Our target is a DUF4937 domain-containing protein from Pontibacillus, possibly just one domain of it. The site spans a helical surface, adjoining strands and nearby loops, and our binder is a nanobody. The structures and binding effects we discuss all come from computer prediction, with nothing measured at the bench.

Here is the target: MILKRIKCHVPVNLKESFQEAQTYWSDLSEMDGFSGQFGGWDSSDLETAYIFSFWEDLSSYQKFMRNMHDRFVQNNGQERTYDGIWVTLYHRESPLVIPPFAQLETCSISHKSDLESRYVFSSINNKSHTISLAFDTTPISGEVSIQLEKSWNVERL

And here is the starting nanobody: QVQLVESGGGLVQAGGSLRLSCAASGFTFSTSLMWWYRQAPGKEREWVAAIGGDADLKWYADSVKGRFTISRDNAKNTVYLQMNSLKPEDTAVYYCNVFLYDSRGQYQEYWGQGTQVTVSA

Structure prediction before any mutation:
């Protein structure tokens, strides 16, 4: 399973445009190997957005990126809605069952792999770097807490 | 400027071996996912193998799994494809590839010129 983490810096005057552009990804639900997408705003830094996209395997992700991704971004003007973007790919050998995104209110991010009851992935570029996701939990000190935007949800069909 | 240069192609008999190299420049190689693709005459380009940055993570197409090995040398900015037990069906132009996000979030695809591999029966 591949996890794509997208971090964007969104100046205050662009937040409404970013919010609207992020709602135009629903056709992802039809892409082969797509497993879901959600995101929201960092609760402690309201100019930072996070998006998480899940793919069954690397080949399905790459096929989407080559054939379709830039069409989505260009058609909705997404690239004009932020002034910084950072993309990191993570992987996990075993598939995960994540609760339906509509039921989720928050996502906590940690880079510590020793946390129990978390969804853990390793960076494809540095296997010692991990990301751990937890939903609807009280954030631990040093964690990023994301207030999820339900309008950004894209479920697997 | 991103540049990818493949080498090591040639003519080989079925059951033989070749090692392809791809020299990379103009981007941060050590943290980039690197790909090998191939294209046979009259067919679409298909992925063959991928390797993570400094992670020892490797992915293979089913058609080459157990016969091909991808590797990298970050000190030389080079990715390799060791091809063993070659079959006539492996005859193709082999391409090195990288995908990078630019500063605007556009997905930029870069290809080498390719190296010909011909496997005779």
């Amino acid at each position: 399973m591949i996890l794509k983490r997208i971090k964007c810096h969104v100046p205050v005057n662009l937040k409404e445009s970013f919010q609207e552009a992020q709602t135009y990804w629903s056709d992802l639900s039809e892409m082969d190997g797509f497993s879901g997408q959600f995101g929201g705003w960092d609760s402690s830094d309201l100019e930072t957005a996070y998006i998480f996209s899940f793919w069954e395997d690397l080949s399905s992700y790459q096929k989407f990126m080559r054939n379709m991704h830039d069409r989505f971004v260009q058609n909705n003007g997404q690239e004009r809605t932020y002034d910084g973007i950072w993309v990191t790919l993570y992987h996990r050998e075993s598939p995960l069952v994540i609760p339906p995104f509509a039921q989720l209110e928050t996502c906590s991010i940690s880079h510590k792999s020793d946390l129990e009851s978390r969804y853990v992935f390793s960076s494809i570029n540095n296997k010692s770097h991990t990301i751990s996701l937890a939903f609807d939990t009280t954030p631990i000190s040093g964690e990023v807490s994301i207030q999820l935007e339900k309008s950004w949800n894209v479920e697997r069909l | 400027q991103v540049q990818l240069v493949e080498s090591g192609g040639g003519l080989v008999q079925a059951g033989g071996s070749l090692r392809l190299s791809c020299a990379a420049s103009g981007f941060t190689f050590s943290t980039s996912l690197m790909w090998w693709y191939r294209q046979a005459p009259g067919k679409e380009r298909e992925w063959v193998a991928a390797i993570g940055g400094d992670a020892d993570l490797k992915w293979y197409a089913d058609s080459v799994k157990g016969r091909f090995t991808i590797s990298r040398d970050n000190a030389k900015n080079t990715v390799y494809l060791q091809m063993n037990s070659l079959k006539p069906e492996d005859t193709a132009v082999y391409y090195c590839n990288v995908f990078l996000y630019d500063s605007r979030g556009q997905y930029q695809e870069y290809w080498g010129q390719g190296t010909q591999v011909t496997v005779s029966a």

Residues are numbered sequentially along each chain, not by an antibody scheme. Each variant is compared with the parent sequence, meaning the best design so far. Substitutions are always in the nanobody.

## Position 107

Introduced into the parent sequence, arginine in place of Tyr107 produces a large predicted loss in binding. This CDR3 tyrosine hydrogen-bonds to target Gln62, rests against Met65 and reaches Asp70 through its backbone. With arginine, no reliable complex emerges. Plausibly, a flexible cation is a poor substitute for a ring beside the target's Met65 and Arg66.

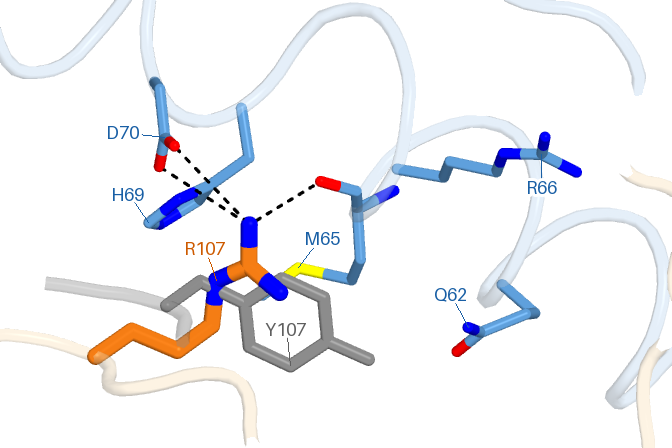
Arginine in place of Tyr107 near target Gln62, Met65 and Asp70, with the old side chain gray, the new one orange and the target blue. Each close-up shows one of several predicted models, with close polar atoms joined by dashes; a bond that most other predictions lack is treated as absent in the text.

## Positions 55, 102 and 105

Next come glutamate in place of Ala55, methionine in place of Asp102 and valine in place of Gly105. The predicted effect on affinity is strongly detrimental. Ala55, in CDR2, has no consistent partner, while the two CDR3 residues only graze the target around Ile85. The variant's placement is uncertain. Valine may disallow a turn that glycine permits, but we cannot single it out.

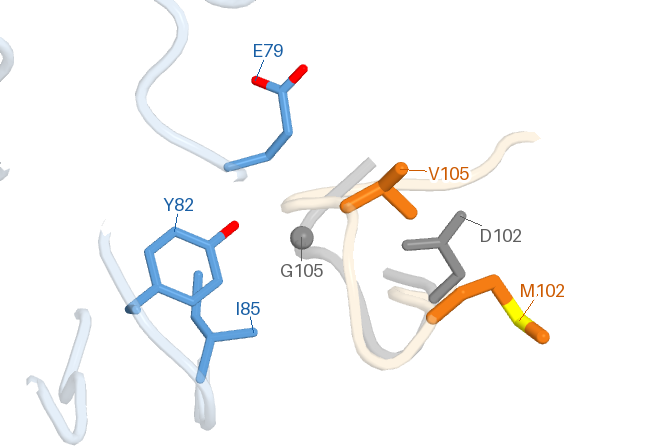
Valine in place of Gly105 and methionine in place of Asp102, with target Glu79, Tyr82 and Ile85.

## Position 101

With aspartate in place of Tyr101, modelled binding is weaker than the parent's. The CDR3 tyrosine hydrogen-bonds to target Lys4 and lies against Met65, His69 and Val87. Aspartate holds none of these, and the bonds from nanobody Gly53 to target Ile124 and from Tyr107 to Gln62 also go. A short, charged group probably suits this partly hydrophobic patch poorly.

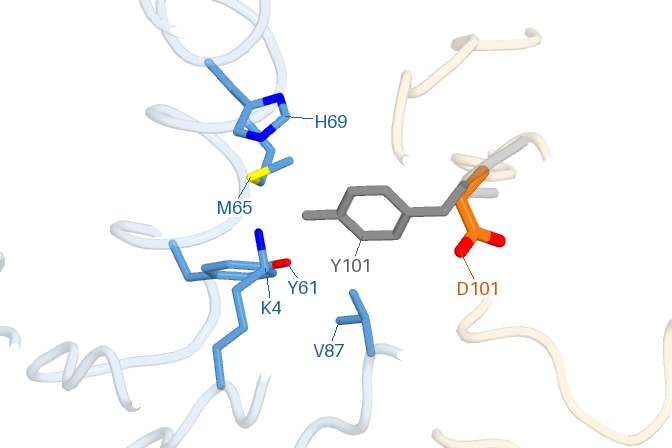
Aspartate in place of Tyr101, with target Lys4, Met65, His69 and Val87.

## Positions 101, 105 and 106

Together, aspartate in place of Tyr101, tryptophan in place of Gly105 and histidine in place of Gln106 produce a predicted loss in binding. Tryptophan settles against target Glu79 and Tyr82, but histidine gives up glutamine's hydrogen bond to Glu79, and aspartate keeps only Val87. The same Gly53 and Tyr107 bonds disappear. Aspartate is already costly alone, so the other substitutions are hard to judge.

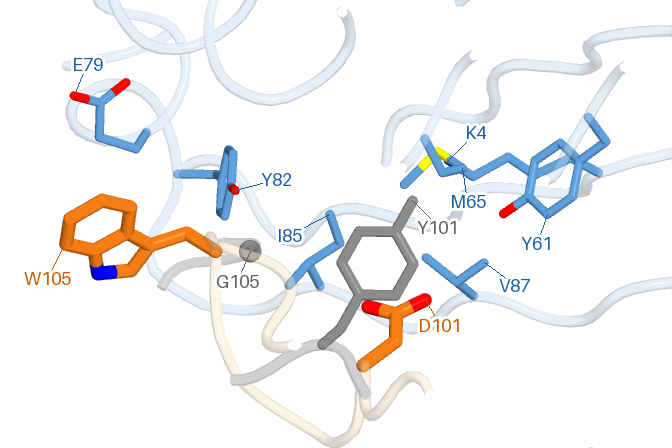
Tryptophan in place of Gly105 and aspartate in place of Tyr101, with target Lys4, Glu79, Tyr82 and Val87.

## Position 106

For arginine in place of Gln106, the expected effect on affinity is beneficial. Where glutamine in CDR3 offers target Glu79 a neutral hydrogen bond, arginine lies along it and forms a salt bridge. Its reach and complementary charge likely explain the gain. This variant becomes the parent sequence.

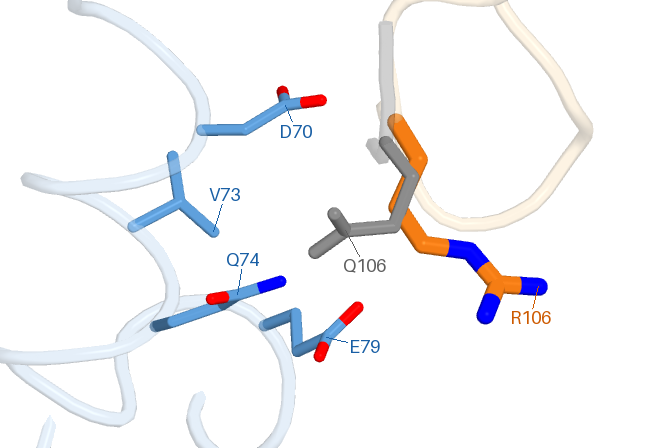
Arginine in place of Gln106, with target Asp70, Gln74 and Glu79.

## Aspartate at position 32

Aspartate in place of Ser32 is predicted to bind more weakly than the parent. The CDR1 serine merely brushes target Asn125, whereas aspartate hydrogen-bonds to it, so the contacts do not explain the loss. Perhaps shielding a charge from water costs more than the bond returns.

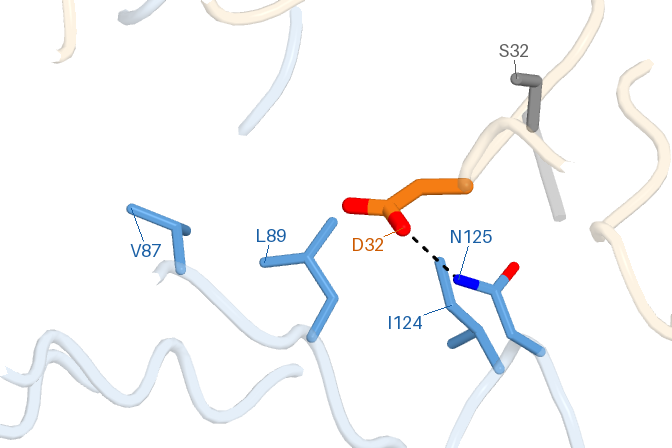
Aspartate in place of Ser32, with target Ile124 and Asn125.

## Asparagine at position 32

Asparagine in place of Ser32 produces no net change in predicted binding. Like serine, it only grazes target Asn125, although the nanobody's Arg106 salt bridge drops out of this model. Asparagine is about aspartate's size, which points to charge as aspartate's problem. We keep serine.

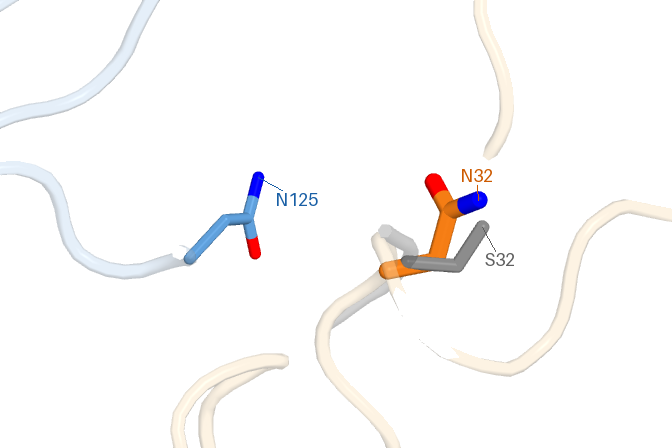
Asparagine in place of Ser32, beside target Asn125.

## Position 52

The computed effect of threonine in place of Gly52 is strongly detrimental. This CDR2 glycine makes only glancing contact with target Ile124 and Asn125, and the variant has no dependable docking. Its neighbors Gly53 and Asp54 bond to that target loop through their backbones, so a branched side chain may crowd or distort the pairing.

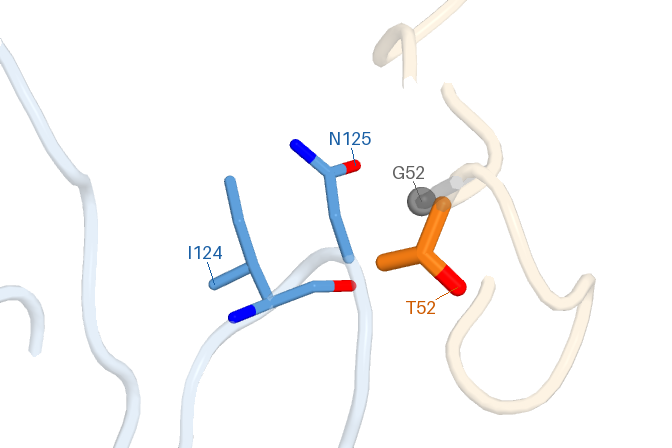
Threonine in place of Gly52, with target Ile124 and Asn125.

## Position 104

Lysine in place of Arg104 is equivalent to the parent in predicted binding. It loses arginine's hydrogen bond to the backbone of target Glu79, but keeps the bond from its own backbone to Tyr82. That side-chain bond from CDR3 seems dispensable. Arginine stays.

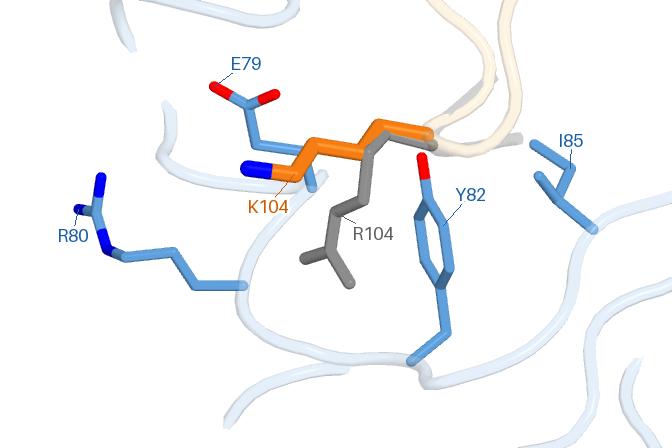
Lysine in place of Arg104, with target Glu79 and Tyr82.

## Position 56

Introduced into the parent, serine in place of Asp56 produces a predicted gain in binding. The CDR2 aspartate forms a salt bridge with target Lys127; serine simply rests against that lysine, and nanobody Asp54 stops doing so. These contacts offer no clear explanation, though exposed salt bridges often contribute little. We carry serine forward.

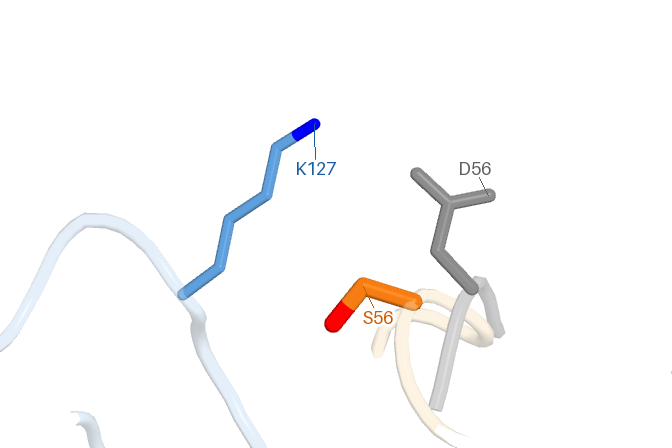
Serine in place of Asp56, beside target Lys127.

## Position 102

From threonine in place of Asp102, no effect on affinity is expected. Neither residue holds a consistent contact with the target, so this CDR3 charge appears unimportant. The parent is unchanged.

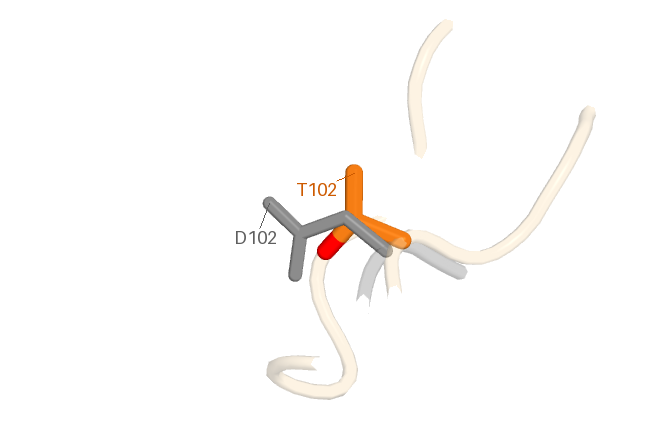
Threonine in place of Asp102, with no target residue near enough to draw.

## Positions 35, 57 and 59

With lysine in place of Trp35, isoleucine in place of Leu57 and methionine in place of Trp59, modelled binding is far weaker. In the parent, CDR1's Trp35 covers target Leu58 and Gln62. From CDR2, Leu57 meets His91 and Ile124, and Trp59 meets Leu58 and Ile124. The variant cannot be placed with confidence. The substitutions probably dismantle a hydrophobic cluster, though we cannot divide the blame.

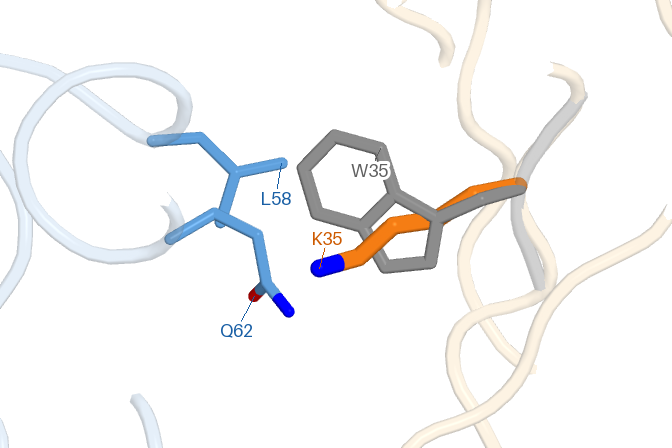
Lysine in place of Trp35, laid onto the earlier design's pose, with target Leu58 and Gln62.

## Positions 31, 102 and 103

Aspartate in place of Thr31, threonine in place of Asp102 and proline in place of Ser103 together produce a predicted gain in binding. Position 31, in CDR1, keeps its backbone bond to target Asn125, position 102 stays clear, and position 103 still brushes Ile85. The contacts leave the gain unexplained. Proline might stiffen CDR3, but only the threonine has been tried alone, and it was neutral. All three join the parent sequence.

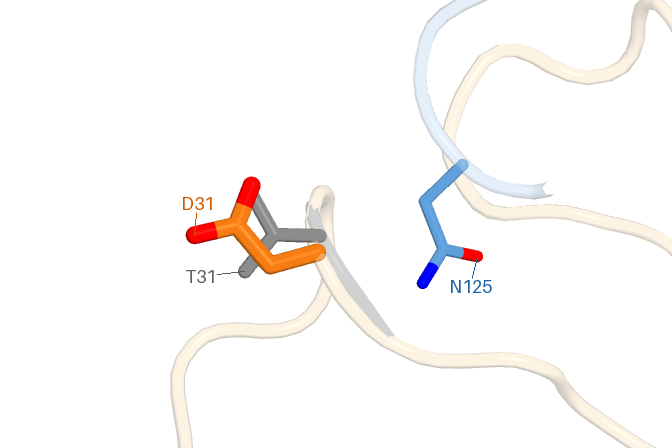
Aspartate in place of Thr31, beside target Asn125.

## Leucine at position 101

Leucine in place of Tyr101 has no expected effect on affinity. It keeps target Val87 while giving up Lys4 and Met65. Elsewhere, nanobody Arg106 gains a bond to target Gln74, and Tyr107 trades its Gln62 bond for contact with His69. Set beside aspartate, this suggests that hydrophobic bulk matters more here than the hydroxyl. We retain tyrosine.

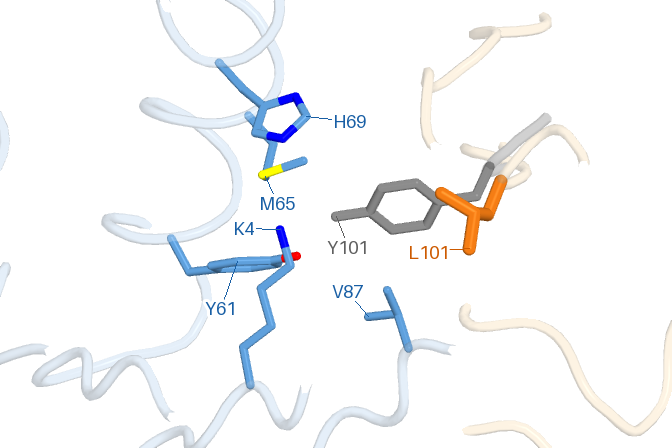
Leucine in place of Tyr101, with target Lys4, Met65 and Val87.

## Methionine at position 99

Methionine in place of Phe99 matches the parent in predicted binding. Both span target Gln62 and Arg66 from CDR3, and nanobody Arg104 adds bonds to the backbone of target Glu79 and Tyr82. A ring appears optional here, but phenylalanine remains.

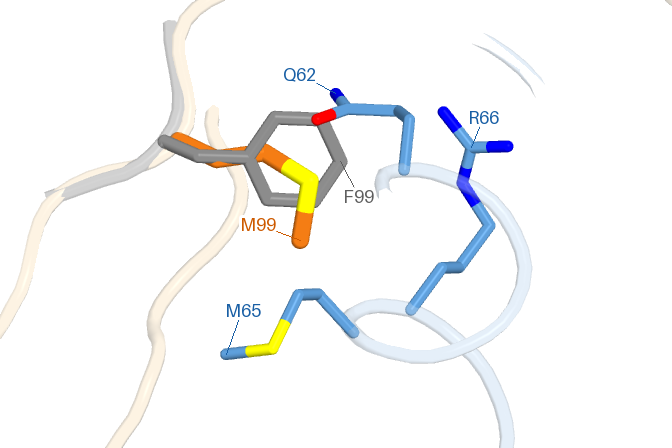
Methionine in place of Phe99, with target Gln62, Met65 and Arg66.

## Positions 31, 56 and 106

Threonine in place of Asp31, aspartate in place of Ser56 and glycine in place of Arg106 produce a large predicted loss in binding. Position 31 keeps its backbone bond, the salt bridge to target Lys127 returns, and CDR2 gains backbone bonds to Ile124. However, glycine abandons Glu79, and nanobody Tyr107 loses its bond to Gln62. Earlier variants implicate both positions 56 and 106, but their shares here are unknown.

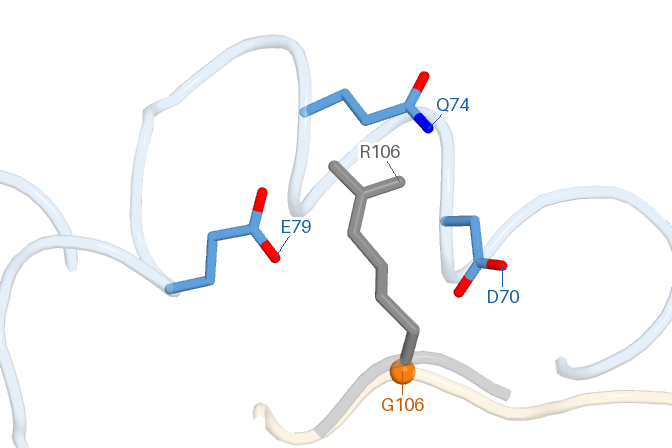
Glycine in place of Arg106, with target Asp70, Gln74 and Glu79.

## Isoleucine at position 99

The predicted effect of isoleucine in place of Phe99 is detrimental. It keeps target Gln62 but misses Arg66, which nanobody Tyr107 now touches. Arg104 gains the same bonds as in the methionine variant, without making up the difference. Isoleucine, shorter and branched near the backbone, probably lacks the reach of phenylalanine and methionine.

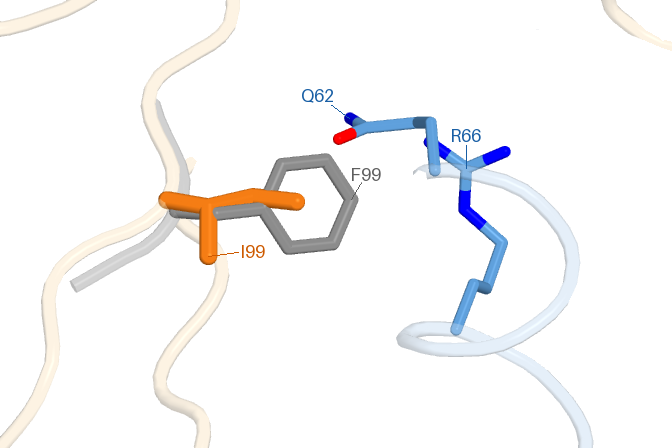
Isoleucine in place of Phe99, with target Gln62 and Arg66.

## Asparagine at position 32 in the current parent

Asparagine in place of Ser32 is equivalent to this parent in predicted binding. Either residue just skims target Asn125, so serine stays.

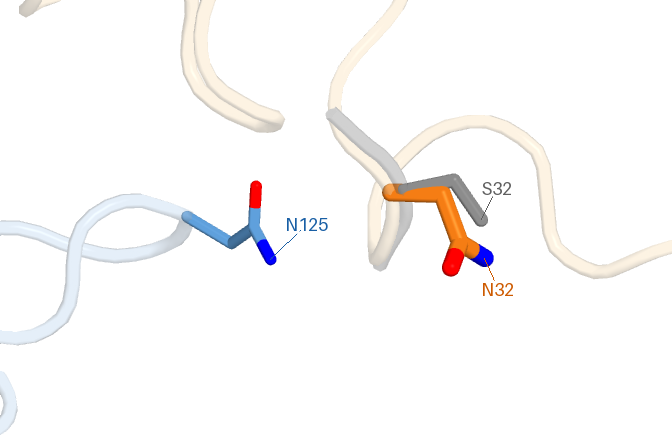
Asparagine in place of Ser32, next to target Asn125.

## What the target wants

The best design overall is: QVQLVESGGGLVQAGGSLRLSCAASGFTFSDSLMWWYRQAPGKEREWVAAIGGDASLKWYADSVKGRFTISRDNAKNTVYLQMNSLKPEDTAVYYCNVFLYTPRGRYQEYWGQGTQVTVSA

It carries Asp31, Ser56, Thr102, Pro103 and Arg106. It is predicted to bind far better than the starting nanobody, and its interface is modelled with confidence.

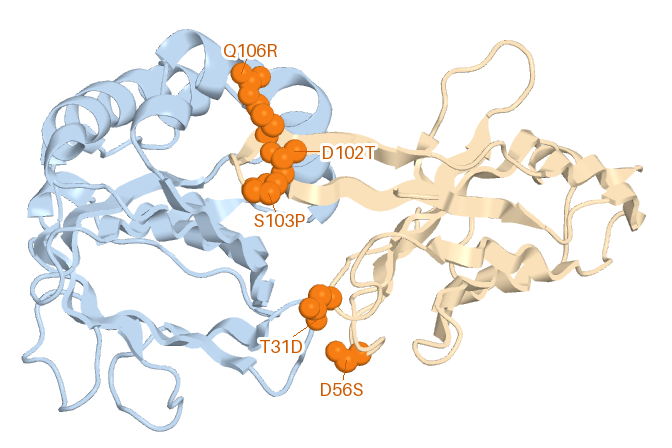
The final complex, with the target pale blue, the nanobody pale orange and side chains that differ from the start as orange spheres.

The predictions favor keeping the nanobody's hydrophobic cluster of Leu33, Trp35, Leu57 and Trp59 over target Leu58 and Ile124. Beside it, they favor glycine at 52 and neutral residues at 32 and 56, around the backbone bonds to target Asn125. Nanobody Tyr37 and Glu109 engage target Arg66, though neither is varied here.

In CDR3, they favor a long hydrophobic side chain at 99, tyrosine or leucine at 101, arginine at 106 facing target Glu79, and tyrosine at 107. Positions 102 and 104 tolerate the modest changes tried singly. They disfavor aspartate at 32, 56 or 101, threonine at 52, isoleucine at 99 and arginine at 107. On this surface, an extra hydrogen bond or salt bridge does not by itself promise better predicted binding.